# Notebook: A Minibinder for Ureidoglycolate Lyase

The most distinctive residue of this site is a proline in a helical stretch of the target: four binder side chains converge on it. The target is ureidoglycolate lyase from Alphaproteobacteria, and the binder is a minibinder of 85 residues. All structures and outcomes here come from a prediction model; no assay has measured any binding.

Target sequence: MNPHPKIQPLTKEAFAPFGDVIEASGDADFMINDGAAGRYHALCKVDADFKGGTPAISIFRAKRPAWPVRLTLLERHPLGSQAFMPLSNHEWLAVVADPVDKPTIDNIHIFRATGSQGVQYARGTWHHPLVIVEPSQDFLVVDRCVFGDGDTNNLEECALPNGGLALELG

Starting design: MDDLSNENIKKVLEKYKGLDASLIRFKNGSKGILAYDKEEKIYKAVLFDKDGEYLFEMQVKKLEDFEDFVKDRMGLEIEEVERLN

A model of the two together, with the target as the first chain:
Amino acid sequence: MNPHPKIQPLTKEAFAPFGDVIEASGDADFMINDGAAGRYHALCKVDADFKGGTPAISIFRAKRPAWPVRLTLLERHPLGSQAFMPLSNHEWLAVVADPVDKPTIDNIHIFRATGSQGVQYARGTWHHPLVIVEPSQDFLVVDRCVFGDGDTNNLEECALPNGGLALELG
Amino acid sequence: MDDLSNENIKKVLEKYKGLDASLIRFKNGSKGILAYDKEEKIYKAVLFDKDGEYLFEMQVKKLEDFEDFVKDRMGLEIEEVERLN
Repeated sequence: MNPHPKIQPLTKEAFAPFGDVIEASGDADFMINDGAAGRYHALCKVDADFKGGTPAISIFRAKRPAWPVRLTLLERHPLGSQAFMPLSNHEWLAVVADPVDKPTIDNIHIFRATGSQGVQYARGTWHHPLVIVEPSQDFLVVDRCVFGDGDTNNLEECALPNGGLALELG
Repeated sequence: MDDLSNENIKKVLEKYKGLDASLIRFKNGSKGILAYDKEEKIYKAVLFDKDGEYLFEMQVKKLEDFEDFVKDRMGLEIEEVERLN
């Protein structure tokens, strides 16, 4: 069990139970345009068409709460994935939980991401809304939207017990 | 050494006391405790790295969903299953 979640570096290996890491790490998979660009190919597969969904691109403009940040609820999207890529070179926190029906504090994982790292939460991954370090930070978002007759029931929430978890950075 | 002597694994075995449990060894040295809870009708599992440190827990209704998760999401291959009861 994880009795007291610690902030850990965001790595592909550690994040694997929760989704994918979006980053240009190491050598490109192959070069294109006569060597003018390296391609980091298919870092994640967007899961957005289930039950009449469509992938869409949005921007989330996040505002920093006062420290300590109190995590009081988690949410998940049972009908699709949700990707976040920061649009500024500042750190942020990806907060997720184990894939159980009712996560508790012992199920929380906190990943410190660089401003060059994004994530895609896999379908159904418990997560907290964006937690940022700077006063404001924009993110490119790719997730499931319904423009027609598809299923709109894409949000589940879980309240964290005992008033939640306070986050401190130092 | 003996996986069943690892303190983190022992804690999970105590939590799952009385359930139909197995120790799973993966080819890369990672380990798991997988148990079926007959009352809740759910499979419960906890995964550990090669050093016995906790990775995460999960719950699924079907055994196949556990097998698919560890293979497809985690890239893990089961090497050995040892029943514990």

That proline is the target's Pro17. In the starting design, the binder's Phe56, on strand 4, and Phe69, Arg73 and Met74, on helix 2, all rest against it. Arg73 also hydrogen-bonds to its backbone. The second half of the site is a target loop, Asp98 to Asp101. Along it, the binder's Tyr54 hydrogen-bonds to Asp98, Glu57 bonds to Asp98 through its own backbone and to Asn107, and Gln59 pairs backbone to backbone with Pro99. Glu57 also places a negative charge near Asp98, which has the same charge.

## Leucine 55 to histidine

Leu55 sits on strand 4 between two contact residues, yet it only grazes the target's His109. The mutation puts a polar, aromatic side chain there.

This candidate scores above the starting design and becomes the best design so far. His55 hydrogen-bonds to the backbone of Ala14 and lies against Pro17. The likely reason is polarity: histidine can form a hydrogen bond that leucine's side chain cannot.

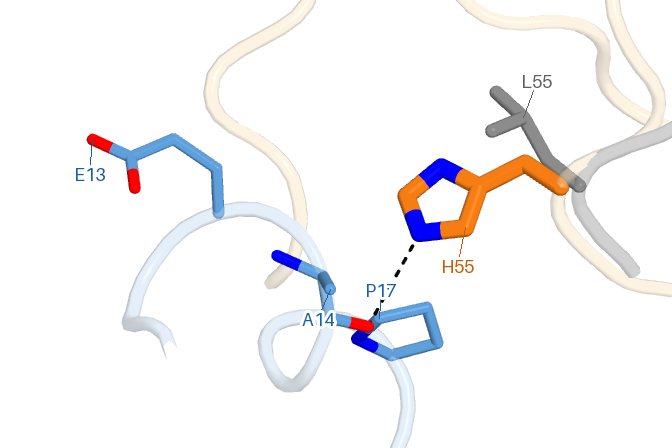
Leucine 55 to histidine near target residues Glu13, Ala14 and Pro17, with the old side chain gray, the new one orange and the target blue. The close-ups each come from a single predicted structure, whose polar contacts are dashed; the description keeps to bonds found in a majority of the models.

## Tyrosine 54 to leucine, with histidine 55 to glutamate

Tyr54, in the loop leading into strand 4, touches the target's Asn2 and hydrogen-bonds to Asp98. His55 holds the Ala14 backbone and Pro17. Both change at once.

The pair is predicted to destabilize the complex severely, and the best design so far stays as it was. The model finds no placement it trusts, so there are no new contacts to read. Leucine cannot replace tyrosine's hydrogen bond, which may contribute, but the two mutations cannot be separated.

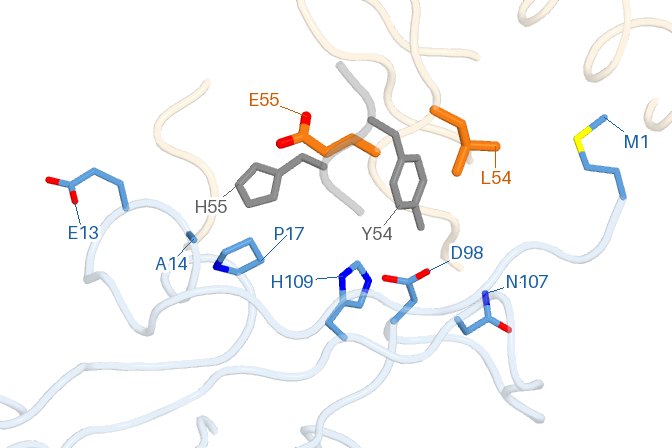
Tyrosine 54 to leucine and histidine 55 to glutamate, shown with target residues including Ala14, Pro17, Asp98 and Asn107.

## Glutamate 57 to valine

Glu57, on strand 4, bonds to Asp98 through its backbone, hydrogen-bonds to Asn107 and lies against Asp98 and Val100. Valine removes the negative charge near Asp98, but also the polar end of the side chain.

By the model, this candidate is less likely to bind than the best design so far, which is kept. The predicted placement is no longer reliable. Since this mutation stands alone, the loss belongs to it: valine's side chain cannot hydrogen-bond to Asn107, and that probably costs more than relieving the like charges gains.

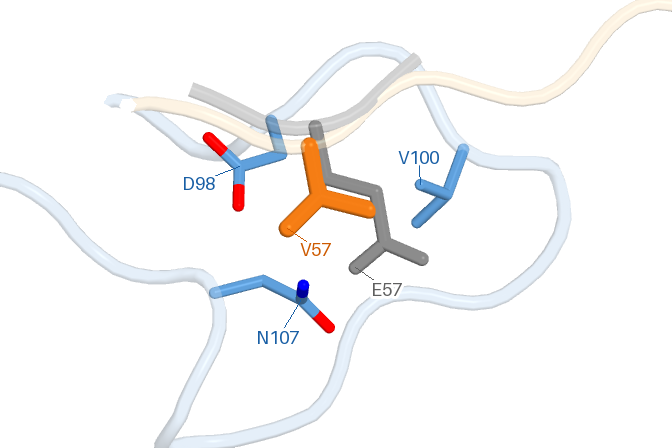
Glutamate 57 to valine beside target residues Asp98, Val100 and Asn107.

## Asparagine 8 to glutamate

Asn8 is on helix 1 and has no lasting contact with the target. The mutation exchanges a neutral polar side chain for a negatively charged one.

The candidate scores far below the best design so far, which does not change. The binder loses its dependable placement altogether. Nothing in the contacts explains so large a drop from a residue away from the interface.

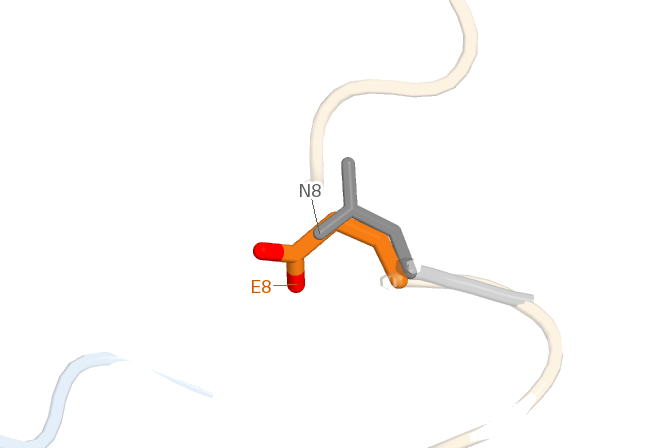
Asparagine 8 to glutamate, with the variant laid onto the earlier design's pose and no target residue close enough to be drawn.

## Lysine 15 to proline, with glutamate 57 to leucine

Lys15, on helix 1, has no steady contact with the target in the best design so far. Glu57 still has its bonds to Asp98 and Asn107. One mutation puts a proline in a helix; the other puts a greasy side chain where the glutamate was.

Together they are predicted to destabilize the complex by a wide margin, and neither is kept. No convincing pose remains. Proline generally disrupts helices, so damage to the binder's own fold is a plausible contributor, though the leucine's share is unknown.

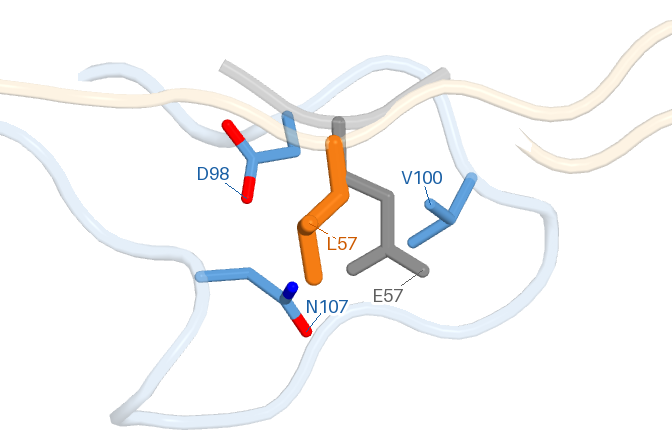
Glutamate 57 to leucine beside target residues Asp98, Val100 and Asn107.

## Valine 12 to isoleucine, with phenylalanine 69 to valine

Val12, on helix 1, has only a faint contact with the target's Met1. Phe69, on helix 2, lies against Pro17 and Pro99. The first mutation slightly enlarges a side chain; the second replaces an aromatic ring with something much smaller.

The result is far less likely to bind, by the model, and the best design so far stands. The modelled complex becomes uncertain throughout. Valine offers less surface to the two prolines than phenylalanine does, which may matter here, but the pair does not isolate that effect.

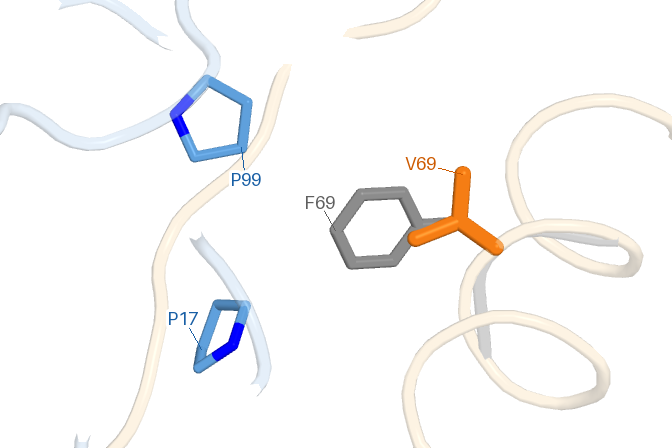
Phenylalanine 69 to valine near target residues Pro17 and Pro99, with the variant laid onto the earlier design's pose.

## Lysine 11 to methionine, with arginine 73 to leucine

Lys11, on helix 1, makes slight contact with Met1. Arg73, on helix 2, covers Ala16 and Pro17 and hydrogen-bonds to the backbone of Pro17. Both mutations remove a positive charge.

This candidate falls far short of the best design so far, which is retained. The model cannot settle on a binding pose. Leucine can still offer a nonpolar surface but not arginine's hydrogen bond, a likely part of the loss that the companion mutation leaves unproven.

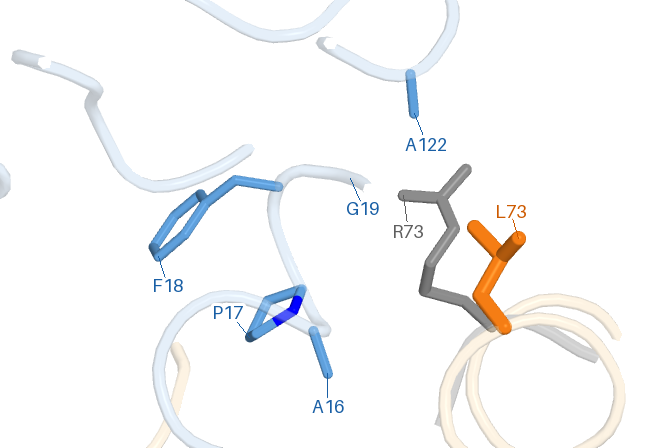
Arginine 73 to leucine near target residues including Ala16, Pro17 and Gly19, with the variant laid onto the earlier design's pose.

## Methionine 58 to tyrosine

Met58, on strand 4, lies against Pro99. Tyrosine replaces its flexible side chain with an aromatic ring.

The candidate scores level with the best design so far, so the mutation is not carried forward. Tyr58 still covers Pro99, while Arg73 loses its hydrogen bond to the backbone of Pro17. Both side chains can lie against a proline, which probably explains why so little changes.

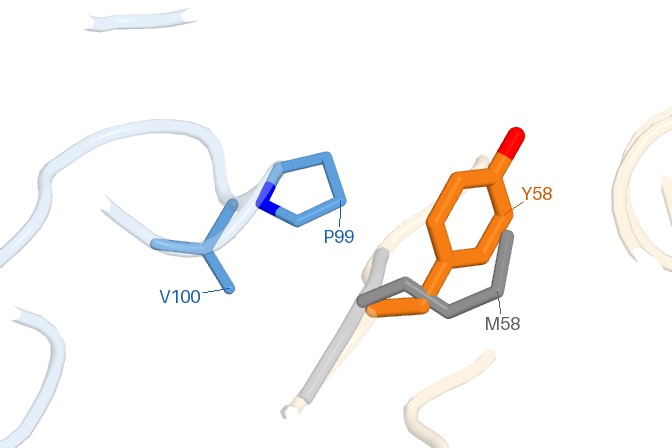
Methionine 58 to tyrosine beside target residues Pro99 and Val100.

## Lysine 27 to serine, with methionine 58 to tyrosine

The same tyrosine returns, now with a mutation at Lys27, a loop residue with no steady contact with the target. Met58 again starts out against Pro99.

This pair is predicted to stabilize the complex and becomes the best design so far. Tyr58 keeps Pro99, and Ser27 touches nothing on the target. Arg73 shifts from Pro17 to Gly19, hydrogen-bonding to the backbones of Ala16 and Gly19. Tyrosine alone brings no gain, so serine 27 seems to matter, by itself or in combination; the contacts do not show how.

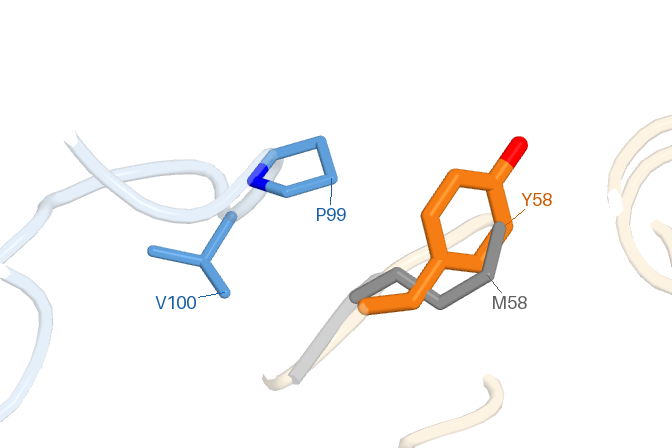
Methionine 58 to tyrosine, in the candidate that also carries serine 27, beside target residues Pro99 and Val100.

## Tyrosine 54 to glutamine, with methionine 74 to tryptophan

Tyr54 touches Met1 and Asn2 and hydrogen-bonds to Asp98. Met74, on helix 2, rests against Ala16 and Pro17. Glutamine is polar but not aromatic; tryptophan is much bulkier than methionine.

The candidate scores far below the best design so far, which is unchanged. The binder now sits elsewhere: Gln54 hydrogen-bonds to the backbones of Pro103 and Ala159 and lies against Cys158, while Trp74 meets Asp101. Tryptophan's size may not suit the old position, but either mutation could drive the move.

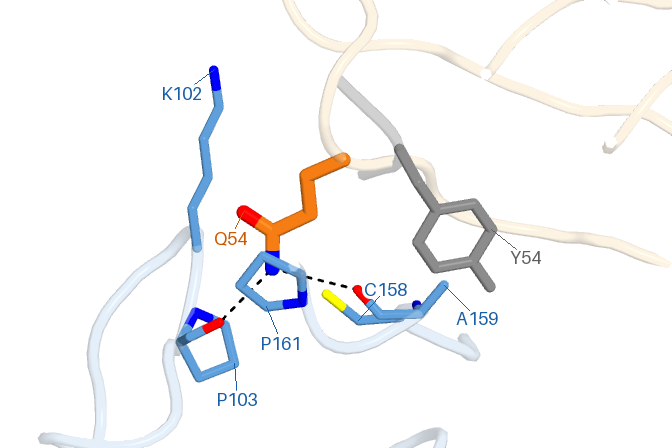
Tyrosine 54 to glutamine near target residues including Pro103, Cys158 and Ala159, with the old binder laid onto the new pose.

## Arginine 73 to glycine, with methionine 74 to leucine

Arg73 now hydrogen-bonds to the backbones of Ala16 and Gly19 and forms a salt bridge with Asp20. Its neighbor Met74 covers Ala16 and Pro17. Glycine removes the first side chain entirely; leucine keeps the second nonpolar.

By the model, this double mutant is much less likely to bind, and it is set aside. No pose can be relied on. Glycine has no side chain to replace arginine's charge or hydrogen bonds, a probable cause, though leucine 74 is not cleared of blame.

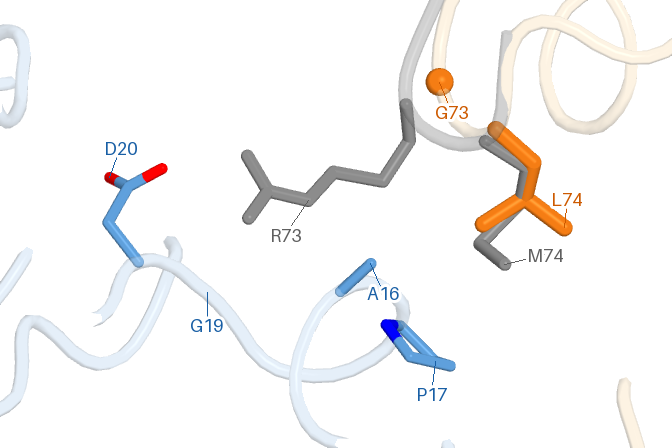
Arginine 73 to glycine and methionine 74 to leucine near target residues Ala16, Pro17, Gly19 and Asp20.

## Aspartate 49 to threonine, with valine 70 to isoleucine

Asp49 lies in a loop and Val70 on helix 2; neither has a steady target contact. The mutations remove one negative charge and slightly enlarge one nonpolar side chain.

The pair scores above the best design so far and takes its place. The new residues still do not touch the target, but His55 adds a hydrogen bond to the backbone of Glu13, and Arg73 returns to Pro17. In exchange, Gln59 loses its bond to the backbone of Asp101, and Arg73 its bond to that of Gly19. This mixed trade does not explain the gain, nor can the two mutations be told apart.

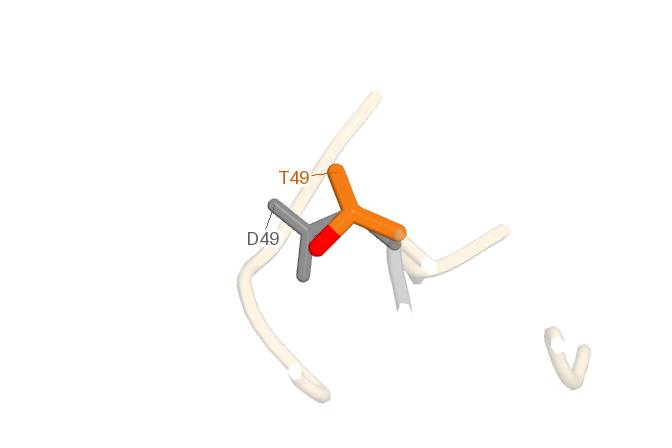
Aspartate 49 to threonine, with no target residue close enough to be drawn.

## Tyrosine 58 to glutamine, with arginine 73 to serine

Tyr58 covers Pro99, and Arg73 covers Pro17. Glutamine gives up the aromatic ring; serine is short and uncharged.

The complex is predicted to be strongly destabilized, and the best design so far remains. Gln58 still reaches Pro99, but Ser73 has only a marginal contact with Ala16. Elsewhere, His55 loses Glu13, Gln59 loses its backbone pairing with Pro99, and Met74 loses Ala16. Serine is probably too small to cover what arginine covers, although glutamine 58 may share the blame.

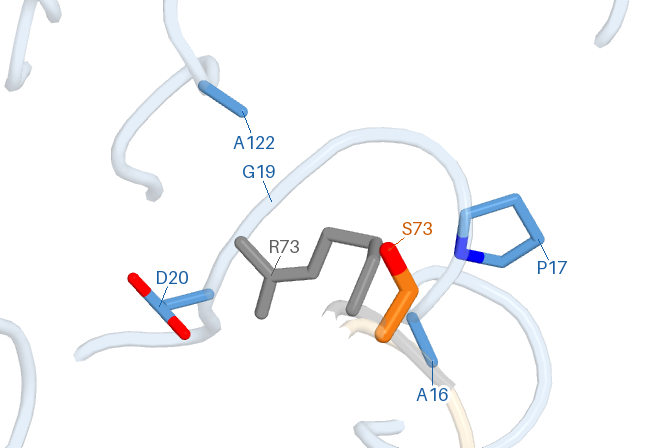
Arginine 73 to serine near target residues including Ala16, Pro17, Gly19 and Asp20.

## Phenylalanine 56 to tyrosine, with glutamate 57 to glutamine

Phe56 rests against Pro17 and Pro99, while Glu57 holds Asp98 and Asn107 and lies against Val100. Both mutations are modest in size: one adds a hydroxyl to a ring, the other neutralizes a charge.

Even so, the candidate scores far below the best design so far, which is kept. The model offers no pose worth trusting. The added hydroxyl may be unwelcome on a nonpolar surface facing two prolines, but glutamine's part remains open.

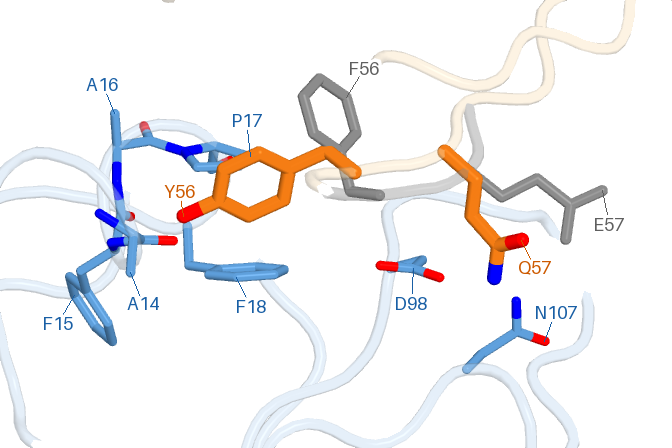
Phenylalanine 56 to tyrosine and glutamate 57 to glutamine near target residues including Pro17, Asp98 and Asn107, with the variant laid onto the earlier design's pose.

## Glutamine 59 to aspartate, with arginine 73 to valine

Gln59, on strand 4, pairs backbone to backbone with Pro99 and lies against Val100. Arg73 still covers Pro17. One mutation adds a negative charge; the other removes a positive one.

This candidate is far less likely to bind, by the model, and neither mutation is adopted. Its placement cannot be trusted. Both changes make the binder more negative near a site that contains Asp20, Asp98 and Asp101, so charge repulsion is a reasonable suspect, with the shares unresolved.

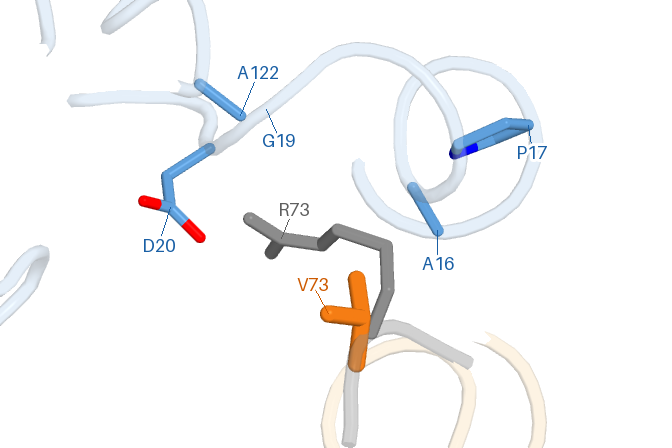
Arginine 73 to valine near target residues including Ala16, Pro17, Gly19 and Asp20, with the variant laid onto the earlier design's pose.

## The final design

The overall best is the candidate that added threonine 49 and isoleucine 70 to histidine 55, serine 27 and tyrosine 58. It scores far above the starting design, and the model is confident in its predicted interface.

Final design: MDDLSNENIKKVLEKYKGLDASLIRFSNGSKGILAYDKEEKIYKAVLFTKDGEYHFEYQVKKLEDFEDFIKDRMGLEIEEVERLN

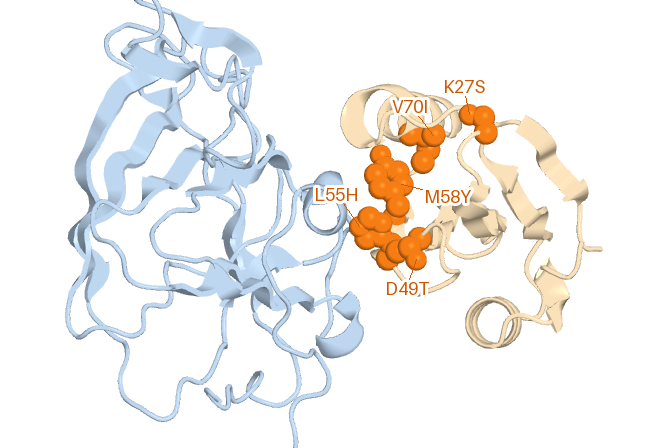
The whole final complex, with the target pale blue, the binder pale orange and the side chains that differ from the start shown as orange spheres.

## What this target wants from a binder

The predictions favor a binder that covers Pro17 and lines strand 4 along the Asp98 to Asp101 loop. Position 55 favors a polar side chain able to reach the backbones of Glu13 and Ala14, as histidine does. Position 57 favors glutamate despite its closeness to Asp98: valine alone lowers the score, and leucine and glutamine fare badly in pairs.

Aromatic residues suit positions 56 and 69, against Pro17 and Pro99. Position 58 accepts methionine or tyrosine over Pro99. Tyrosine at 54, glutamine at 59 and methionine at 74 belong to the best interface, but their replacements were tested only in pairs, so their individual value is less certain. The same caution applies to arginine 73, although leucine, glycine, serine and valine there all accompany large losses.

The predictions advise against trimming position 73, adding negative charge at 59 near the acidic loop, or placing proline in helix 1, though none of these was tested alone. Positions away from the target deserve care too: glutamate at 8 is harmful by itself, while changes at 27, 49 and 70 accompany gains that the contacts do not explain.